Client: The target is the bacterial HTH-type transcriptional regulator CymR: MRLSRKSDYALRALVTLAEQPGRTISIRELAEVNDVPRRFLEHIMLEMKSKGIVRSIPGRIGGFELAMPPEQVTMGRIVRLFDEMLAPIPCVSGTHYEPCTQENRCRFRRVLLDIRNYTARRMEEASLATLIAMQPVAKKEVFGEYLEGAGI

The starting minibinder is: GDDEDVRRLRRRLTRDERAMFAIYALIAEEDLGMSPRELARLVLRYGLTIDQLHRVFMELDRRVGDDYTEADLEAAMAAVAAQ

Structure prediction before any mutation:
């Protein structure tokens, strides 16, 4: 399971907008602070605009701003927008389902389904409003050997 | 041919990498009139990964800006490939 780059870059830009409510931010600034190629981010922003998530302000001093309350834009919405599979295997994916010949007898599919459900729930609960209130993850939390399953 | 170059590149890319390449192909077409097969040929010629293609476009933003040329693109590709 891996977040796509499109979702990653989209979320970076959306968090930047949510952190500065009421401000219109240029594509150049959004790309620079988020370390994304400007033209690539333009395409991502236009896709989100087409879905009503952001709006653009035209002109030399224009840019982008949120078109929805931050509480209504979730990580789950963004992941679904870019049509990515976050299920660990296709046979438990609701969006990228592929049948498996073993579905009638596979016992570990239950574990993978539980993982998919947890992921989906956490993504839907994570609105931009929630995200901007979170603390950045410390290096020791990622490389700390004392978290169960930390080597995944 | 040129269609074979795109197919060869796509076979080695993950789903996410194919989606990223599709956006870069749109950008190159919009900015330079370069076809997806022409971009794929350059990527293969310089031996670039999709991560390196990301750095190519970062380099273009930094050094040239909005009005880059095909020569600028190839120079950036060569520079990134040499790193």
């Amino acid at each position: 399971m891996r977040l796509s780059r499109k979702s990653d870059y989209a979320l970076r830009a959306l968090v930047t907008l949510a952190e500065q409510p009421g401000r219109t931010i240029s594509i150049r600034e959004l790309a620079e602070v988020n370390d994304v190629p400007r033209r690539f981010l333009e395409h991502i922003m236009l896709e989100m605009k087409s879905k009503g998530i952001v709006r653009s302000i035209p002109g030399r001093i224009g840019g982008f701003e949120l078109a929805m309350p931050p509480e209504q834009v979730t990580m789950g919405r963004i992941v679904r927008l870019f049509d990515e599979m976050l299920a660990p295997i296709p046979c438990v994916s609701g969006t990228h389902y592929e049948p498996c010949t073993q579905e009638n007898r596979c016992r570990f599919r239950r574990v993978l389904l539980d993982i998919r459900n947890y992921t989906a729930r956490r993504m839907e609960e994570a609105s931009l409003a929630t995200l901007i209130a979170m603390q950045p993850v410390a290096k020791k939390e990622v490389f700390g050997e004392y978290l169960e399953g930390a080597g995944i | 041919g040129d269609d074979e170059d795109v197919r060869r590149l796509r076979r080695r890319l993950t789903r996410d990498e194919r989606a990223m390449f599709a956006i870069y192909a749109l950008i190159a077409e919009e900015d330079l009139g370069m076809s997806p097969r022409e971009l794929a040929r350059l990527v293969l010629r310089y031996g670039l990964t999709i991560d390196q293609l990301h750095r190519v476009f970062m380099e273009l933003d930094r050094r040239v800006g909005d009005d880059y040329t095909e020569a600028d693109l190839e120079a950036a590709m060569a520079a990134v490939a040499a790193q």

Consultant: All structures and binding effects here are computed, not measured.

Client: Binder Ile23 to Thr: good idea or bad idea for binding?

Consultant: Good idea; predicted affinity rises sharply. In the binder's helix 2, isoleucine rests against target Lys6, Phe40 and His43. Threonine still touches both rings and adds a hydrogen bond to Lys6, so a small polar side chain seems to suit this partly charged spot. This variant becomes the current lead.

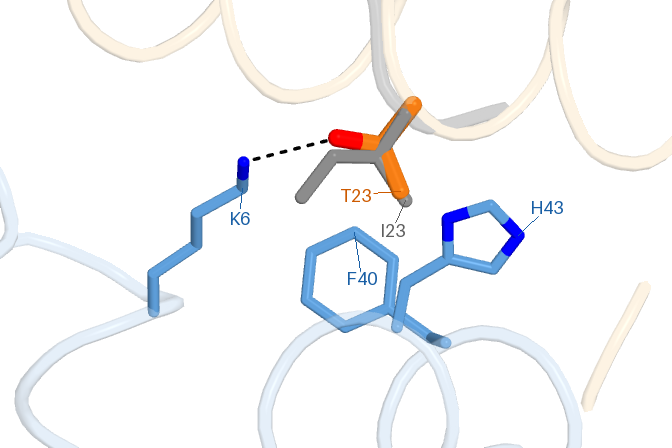
Binder Ile23 to Thr beside target Lys6, Phe40 and His43, with the old side chain gray, the new one orange and target residues blue. In every panel, a dashed line is a polar contact in that particular model; the description keeps to bonds found in a majority of the models.

Client: Is it correct that binder Glu30 to Leu outperforms the current lead?

Consultant: No, it is predicted to underperform badly. Glu30, on helix 2, forms a salt bridge with target Arg39 and a hydrogen bond with target His43. Leucine can make neither, and the variant has no reliably modelled pose.

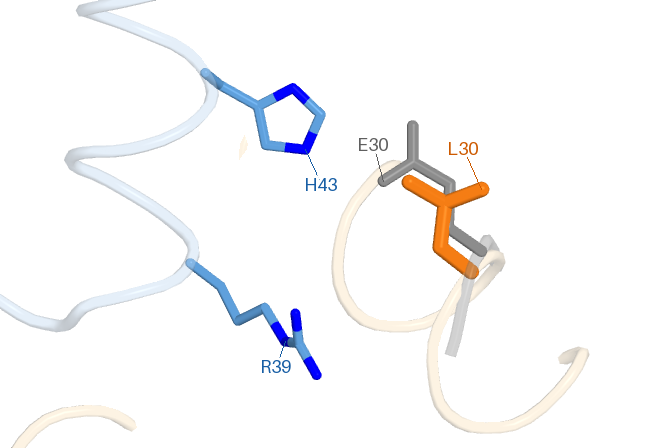
Binder Glu30 to Leu, with target Arg39 and His43.

Client: Does binder Glu30 to Asp enhance binding?

Consultant: No, it greatly reduces predicted binding. Aspartate keeps the charge but holds no stable contact, probably because it is too short to reach target Arg39 and His43. Binder Phe57 also leaves target Pro37, although the backbone of binder Asp66 gains a hydrogen bond to Arg39.

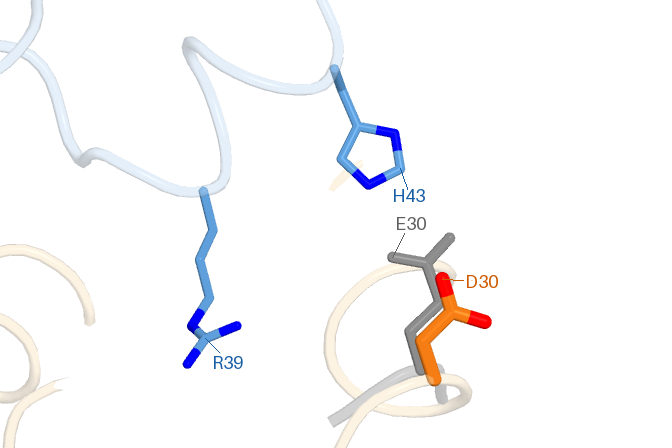
Binder Glu30 to Asp, with target Arg39 and His43.

Client: True or false: binder His54 to Trp would outperform the current lead.

Consultant: False; it is expected to do far worse. His54, on helix 4, hydrogen-bonds to target Tyr9 and lies against target Tyr9, Pro37 and Phe40. Tryptophan retains only the Tyr9 and Pro37 packing. Binder Arg15 picks up target Asp83 and His96, but binder Glu30 loses its bridge to target Arg39. The bulky double ring may shift the binder.

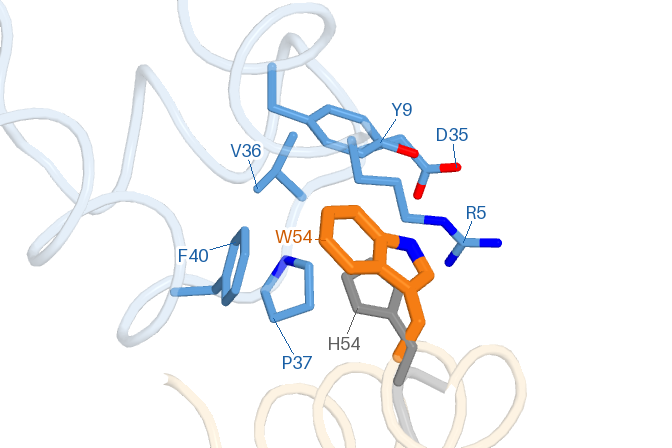
Binder His54 to Trp, with target residues including Tyr9, Pro37 and Phe40.

Client: In short, what is the expected effect of binder Phe57 to Val?

Consultant: It is expected to diminish binding greatly. Both side chains touch target Pro37 from helix 4, but with valine, binder Asp61 loses its hydrogen bond to the backbone of target Arg38. The larger ring may help keep that neighbour in position.

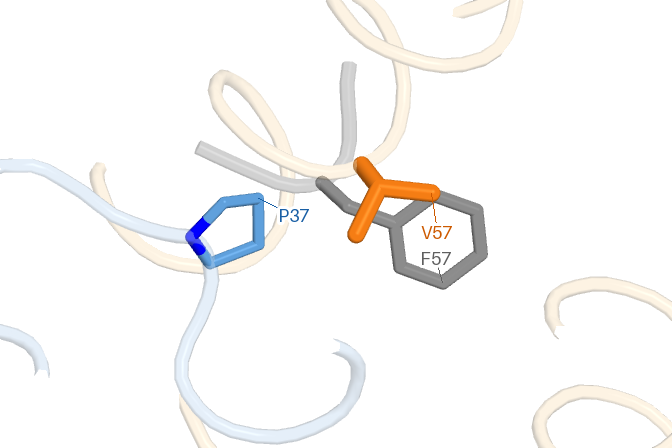
Binder Phe57 to Val, with target Pro37.

Client: Does binder Asp31 to Leu make a weaker or stronger partner?

Consultant: Much weaker, by prediction. This helix 2 position trades its salt bridge with target Arg39 for simple packing. Binder Glu30 and Asp61 also lose their bridges to target Arg39 and Arg38, respectively. A new backbone hydrogen bond from binder Asp66 to Arg39 apparently cannot replace that charge pairing.

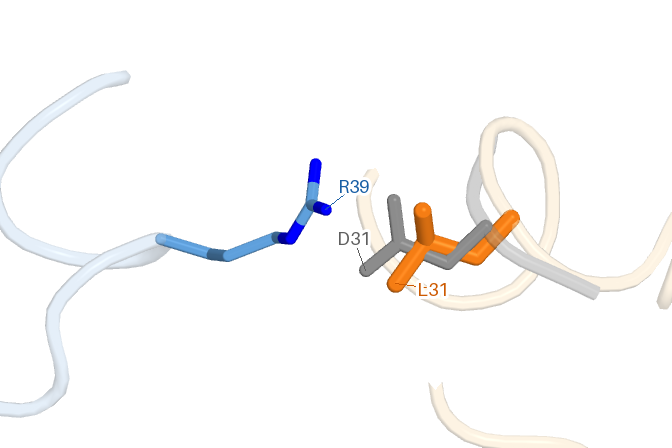
Binder Asp31 to Leu, with target Arg39.

Client: Binder His54 to Met: good idea or bad?

Consultant: Bad idea; computed binding drops. Methionine still meets target Tyr9 and Pro37, but the Tyr9 hydrogen bond and the contact with target Phe40 disappear, and binder Phe57 comes off Pro37. A flexible chain may support this patch less well than a compact ring.

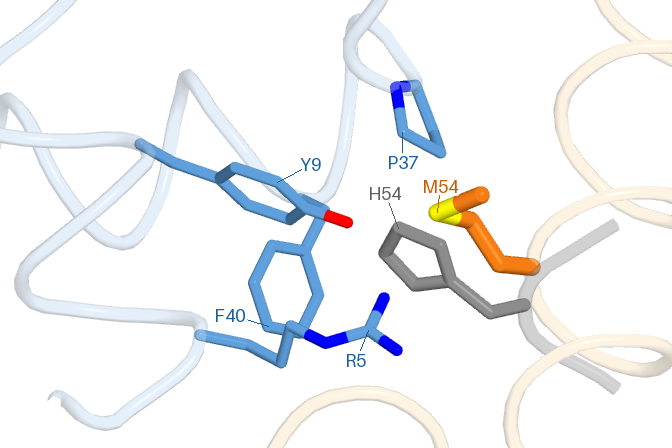
Binder His54 to Met, with target Arg5, Tyr9, Pro37 and Phe40.

Client: Is it fair to say that binder Met20 to Arg outperforms the current lead?

Consultant: No, it is predicted to fall far behind. Met20, on helix 2, lies against target Arg5. Arginine would put positive charge beside positive charge, a plausible reason why no dependable binding arrangement emerges.

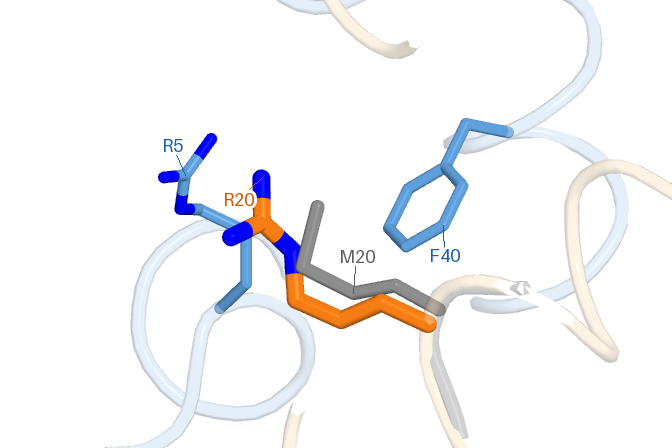
Binder Met20 to Arg, laid onto the earlier design's pose, with target Arg5 and Phe40.

Client: Does binder Ala19 to Ser enhance binding?

Consultant: Yes, it enhances predicted binding. Alanine, on helix 2, only grazes target Lys6, whereas serine hydrogen-bonds to it, offering a polar partner with little extra bulk. Binder Ile27 also gains contact with target Phe40. Ser19 joins Thr23 in the current lead.

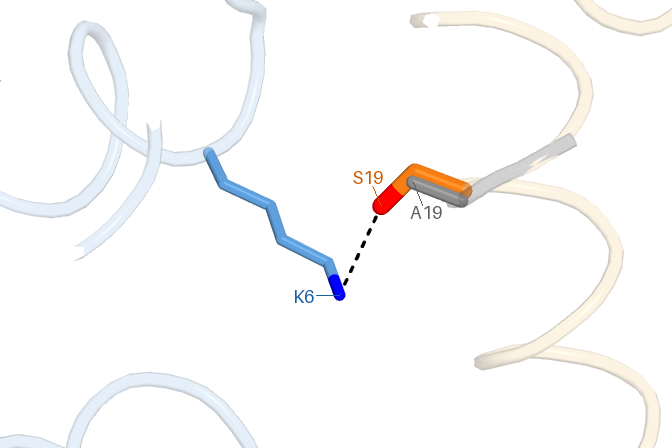
Binder Ala19 to Ser, with target Lys6.

Client: True or false: binder Asp31 to Leu, now alongside Ser19, would outperform the current lead.

Consultant: False; the prediction is again far worse. Leucine touches target Arg39 without pairing with its charge, and binder Glu30 again loses its own bridge there. The two acids may work together to hold that arginine.

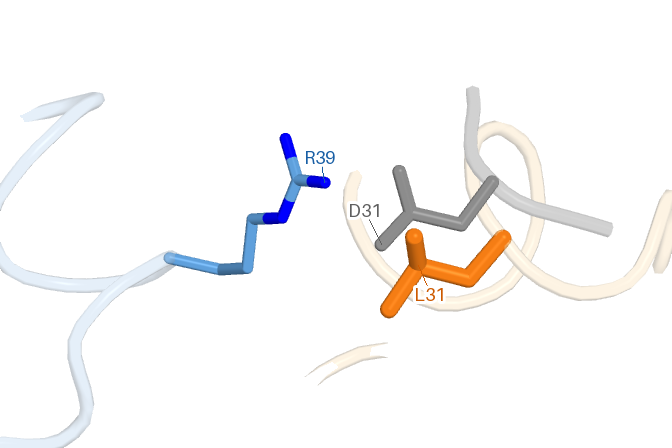
Binder Asp31 to Leu, with target Arg39.

Client: Briefly, what should I expect from binder Tyr24 to Leu?

Consultant: Expect much weaker binding. Leucine, like tyrosine, reaches target Phe40 from helix 2. However, binder Asp16 loses target Ser4 and the Arg5 backbone, and binder Phe57 loses target Pro37, despite some new packing elsewhere. A flat aromatic ring may seat the binder better than a branched chain.

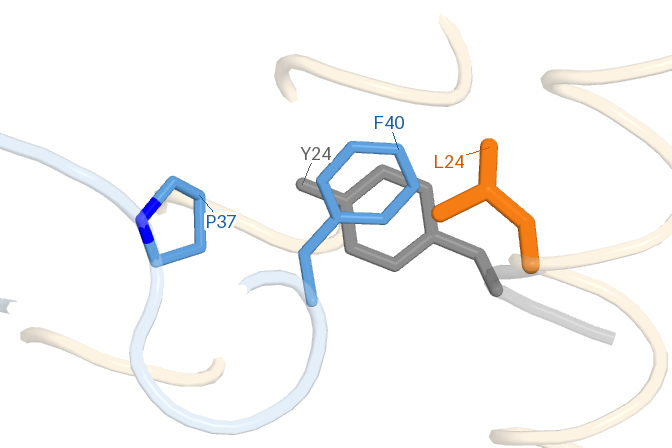
Binder Tyr24 to Leu, with target Pro37 and Phe40.

Client: With Asp61 to Lys, is the binder a weaker or stronger partner?

Consultant: Far weaker, the prediction suggests. Asp61, on helix 4, nestles against target Arg38, pairing with its charge and hydrogen-bonding to its backbone. Lysine reverses the charge and probably repels that arginine; the binder's placement becomes uncertain.

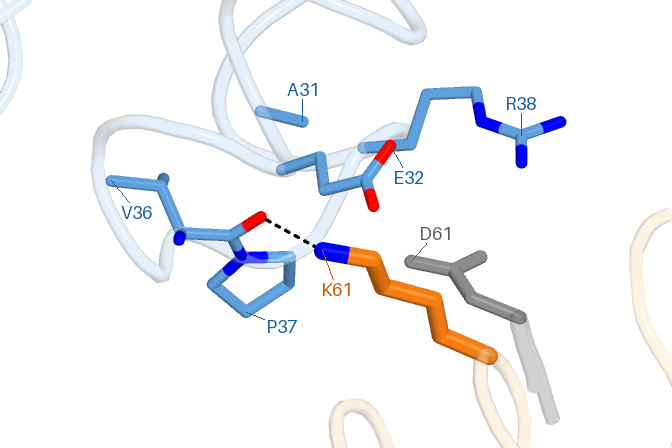
Binder Asp61 to Lys, with target residues including Val36, Pro37 and Arg38.

Client: Binder Thr23 to Phe: good idea or bad?

Consultant: Bad idea; modelled binding drops steeply. Phenylalanine spreads across target Lys6, Phe40, His43 and Ile44, but gives up the Lys6 hydrogen bond. Binder Asp16 also detaches from target Ser4 and the Arg5 backbone. The ring touches more, yet its bulk seems to displace useful contacts.

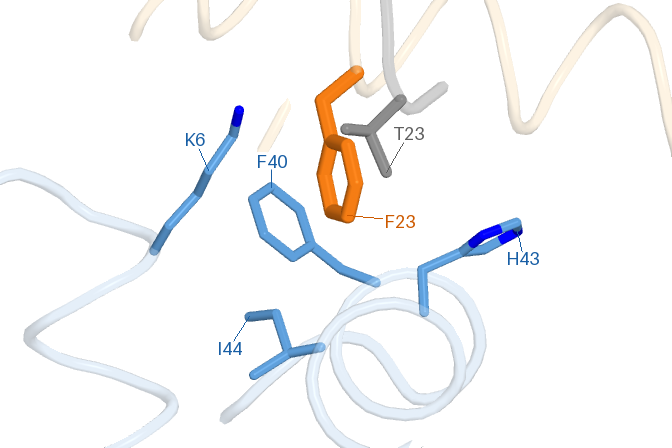
Binder Thr23 to Phe, with target Lys6, Phe40, His43 and Ile44.

Client: Is it correct that binder Tyr24 to Phe outperforms the current lead?

Consultant: No, predicted performance is about on par. Either ring rests on target Phe40, suggesting that the ring matters and the hydroxyl adds little. The current lead keeps Tyr24.

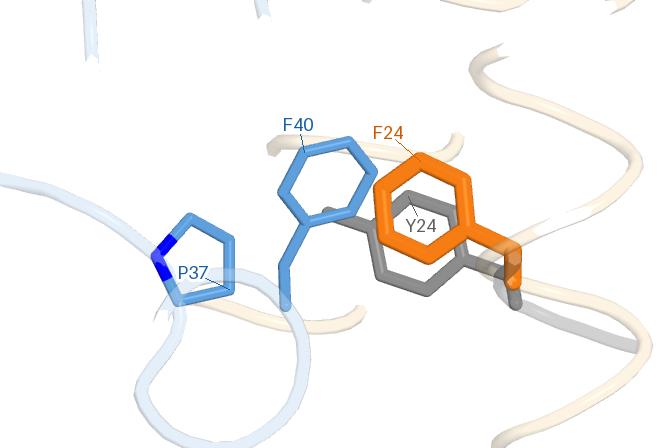
Binder Tyr24 to Phe, with target Pro37 and Phe40.

Client: Does binder Met58 to Ile enhance binding?

Consultant: No, it reduces computed binding. Methionine stretches from helix 4 along the target loop of Asp35, Val36 and Pro37. The shorter, branched isoleucine reaches only Pro37, and binder Asp61 loses its packing against target Arg38. Length seems to count here.

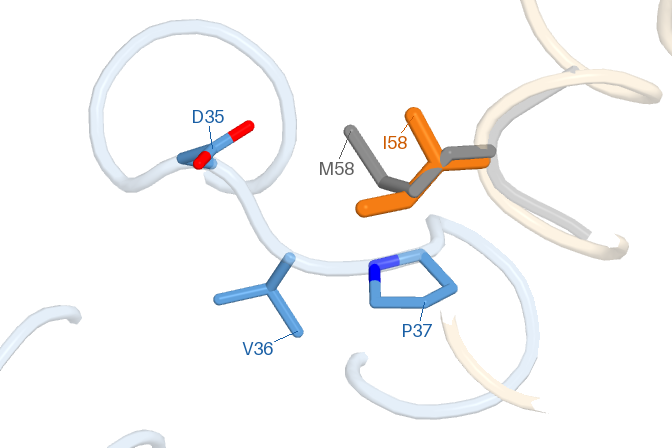
Binder Met58 to Ile, with target Asp35, Val36 and Pro37.

Client: True or false: binder His54 to Phe would outperform the current lead.

Consultant: True, it is predicted to bind better. By this step, histidine touches target Tyr9 and Pro37 without its earlier hydrogen bond. Phenylalanine keeps both contacts and adds target Val36, so a single nonpolar ring seems to fit well. Binder Asp16 gains a salt bridge with target Arg5, and the backbone of binder Ser19 bonds to target Lys6, though binder Asp61 loses its packing and salt bridge with target Arg38. The current lead takes on this mutation.

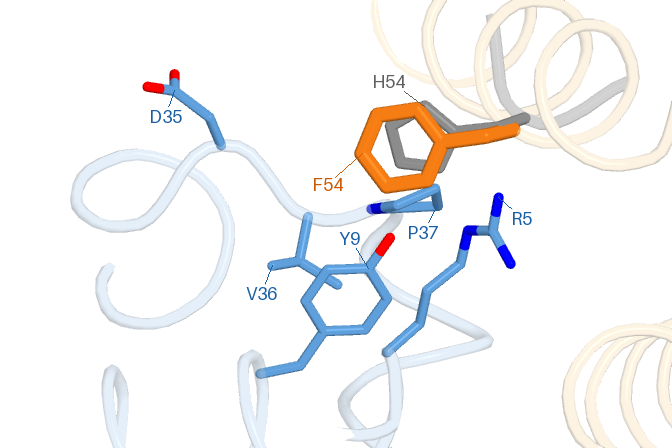
Binder His54 to Phe, with target residues including Tyr9, Val36 and Pro37.

Client: What is the expected effect of binder Asp31 to Ile?

Consultant: It is expected to diminish binding. As with leucine, nonpolar contact replaces the salt bridge to target Arg39, which again points to a need for negative charge.

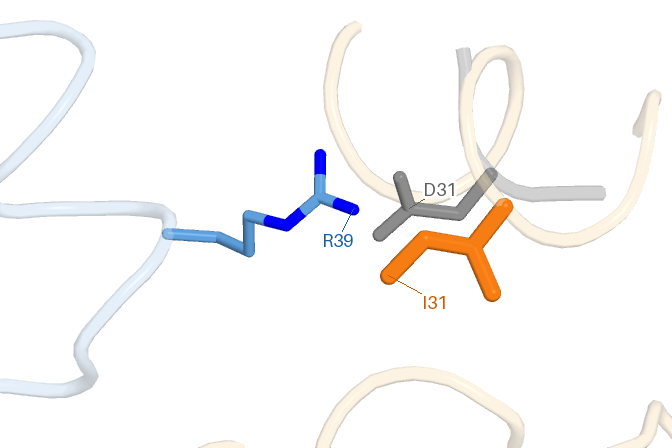
Binder Asp31 to Ile, with target Arg39.

Client: Does binder Met20 to Asp give a weaker or stronger partner?

Consultant: Much weaker, as modelled. Methionine now contacts target Arg5, Tyr9 and Phe40. Aspartate forms a salt bridge with Arg5 but loses Tyr9. Meanwhile binder Asp16 loses its bridge and hydrogen bond to Arg5 and ends up near the like-charged target Asp83. The new acid seems to compete with an existing one, and a bridge from binder Arg15 to target Glu84 does not appear to compensate.

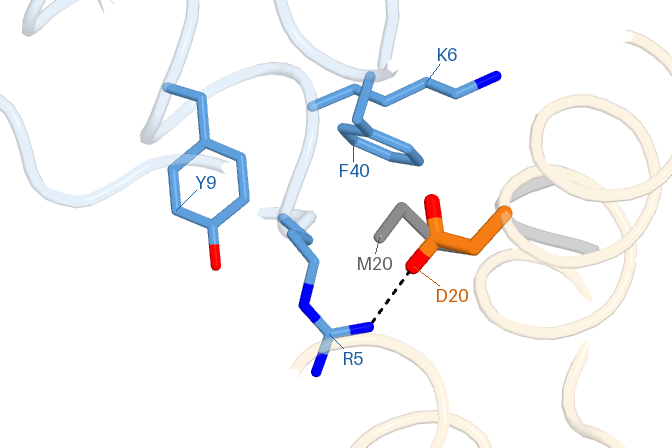
Binder Met20 to Asp, with target Arg5, Lys6, Tyr9 and Phe40.

Client: Binder Ile27 to Gln: good idea or bad?

Consultant: Bad idea; predicted affinity falls sharply. Ile27, on helix 2, sits among target Arg39, Phe40 and His43. Polar glutamine probably suits that packing poorly, but without a trustworthy pose there are no new contacts to confirm it.

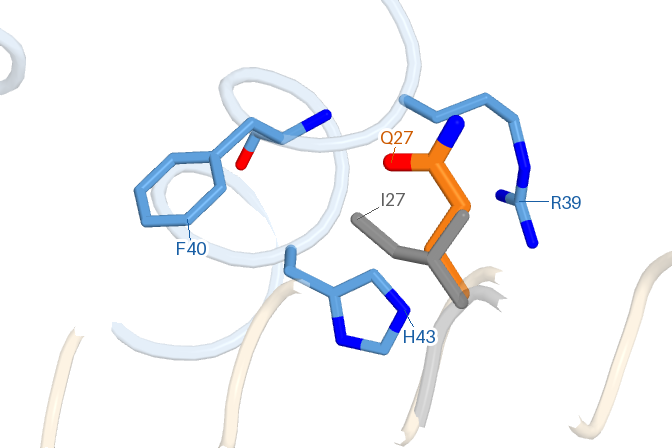
Binder Ile27 to Gln, laid onto the earlier design's pose, with target Arg39, Phe40 and His43.

Client: Which design comes out best overall?

Consultant: The binder carrying Ile23 to Thr, Ala19 to Ser and His54 to Phe. It is predicted to bind far better than the start, with a confidently modelled interface: GDDEDVRRLRRRLTRDERSMFATYALIAEEDLGMSPRELARLVLRYGLTIDQLFRVFMELDRRVGDDYTEADLEAAMAAVAAQ

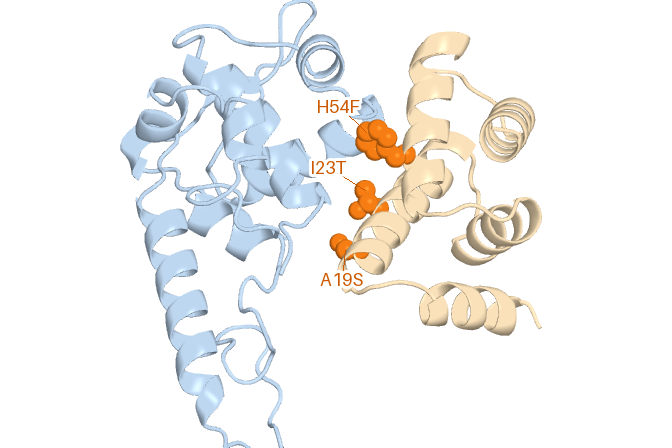
The final complex, with the target pale blue, the binder pale orange and the mutated side chains as orange spheres.

Client: What does this target want from a binder?

Consultant: The predictions favor a nonpolar centre with polar partners around it. On binder helix 2, that means Met20, an aromatic ring at 24 and Ile27 around target Phe40, plus small hydroxyl side chains at 19 and 23 for target Lys6. On helix 4, they favor Phe54, Phe57 and the long Met58 against the target loop around Pro37.

They also favor keeping the binder's acids opposite the target's arginines: Asp16 for Arg5, Glu30 and Asp31 for Arg39, and Asp61 at the Arg38 backbone. Binder Asp51 and Asp66 form modelled salt bridges too, but no step tests them.

On the binder, the predictions argue against positive charge at 20 or 61, an extra acid at 20, nonpolar replacements at 30 or 31, glutamine at 27, leucine at 24, shorter side chains at 30, 57 or 58, a bulky ring at 23, and an oversized or flexible side chain at 54.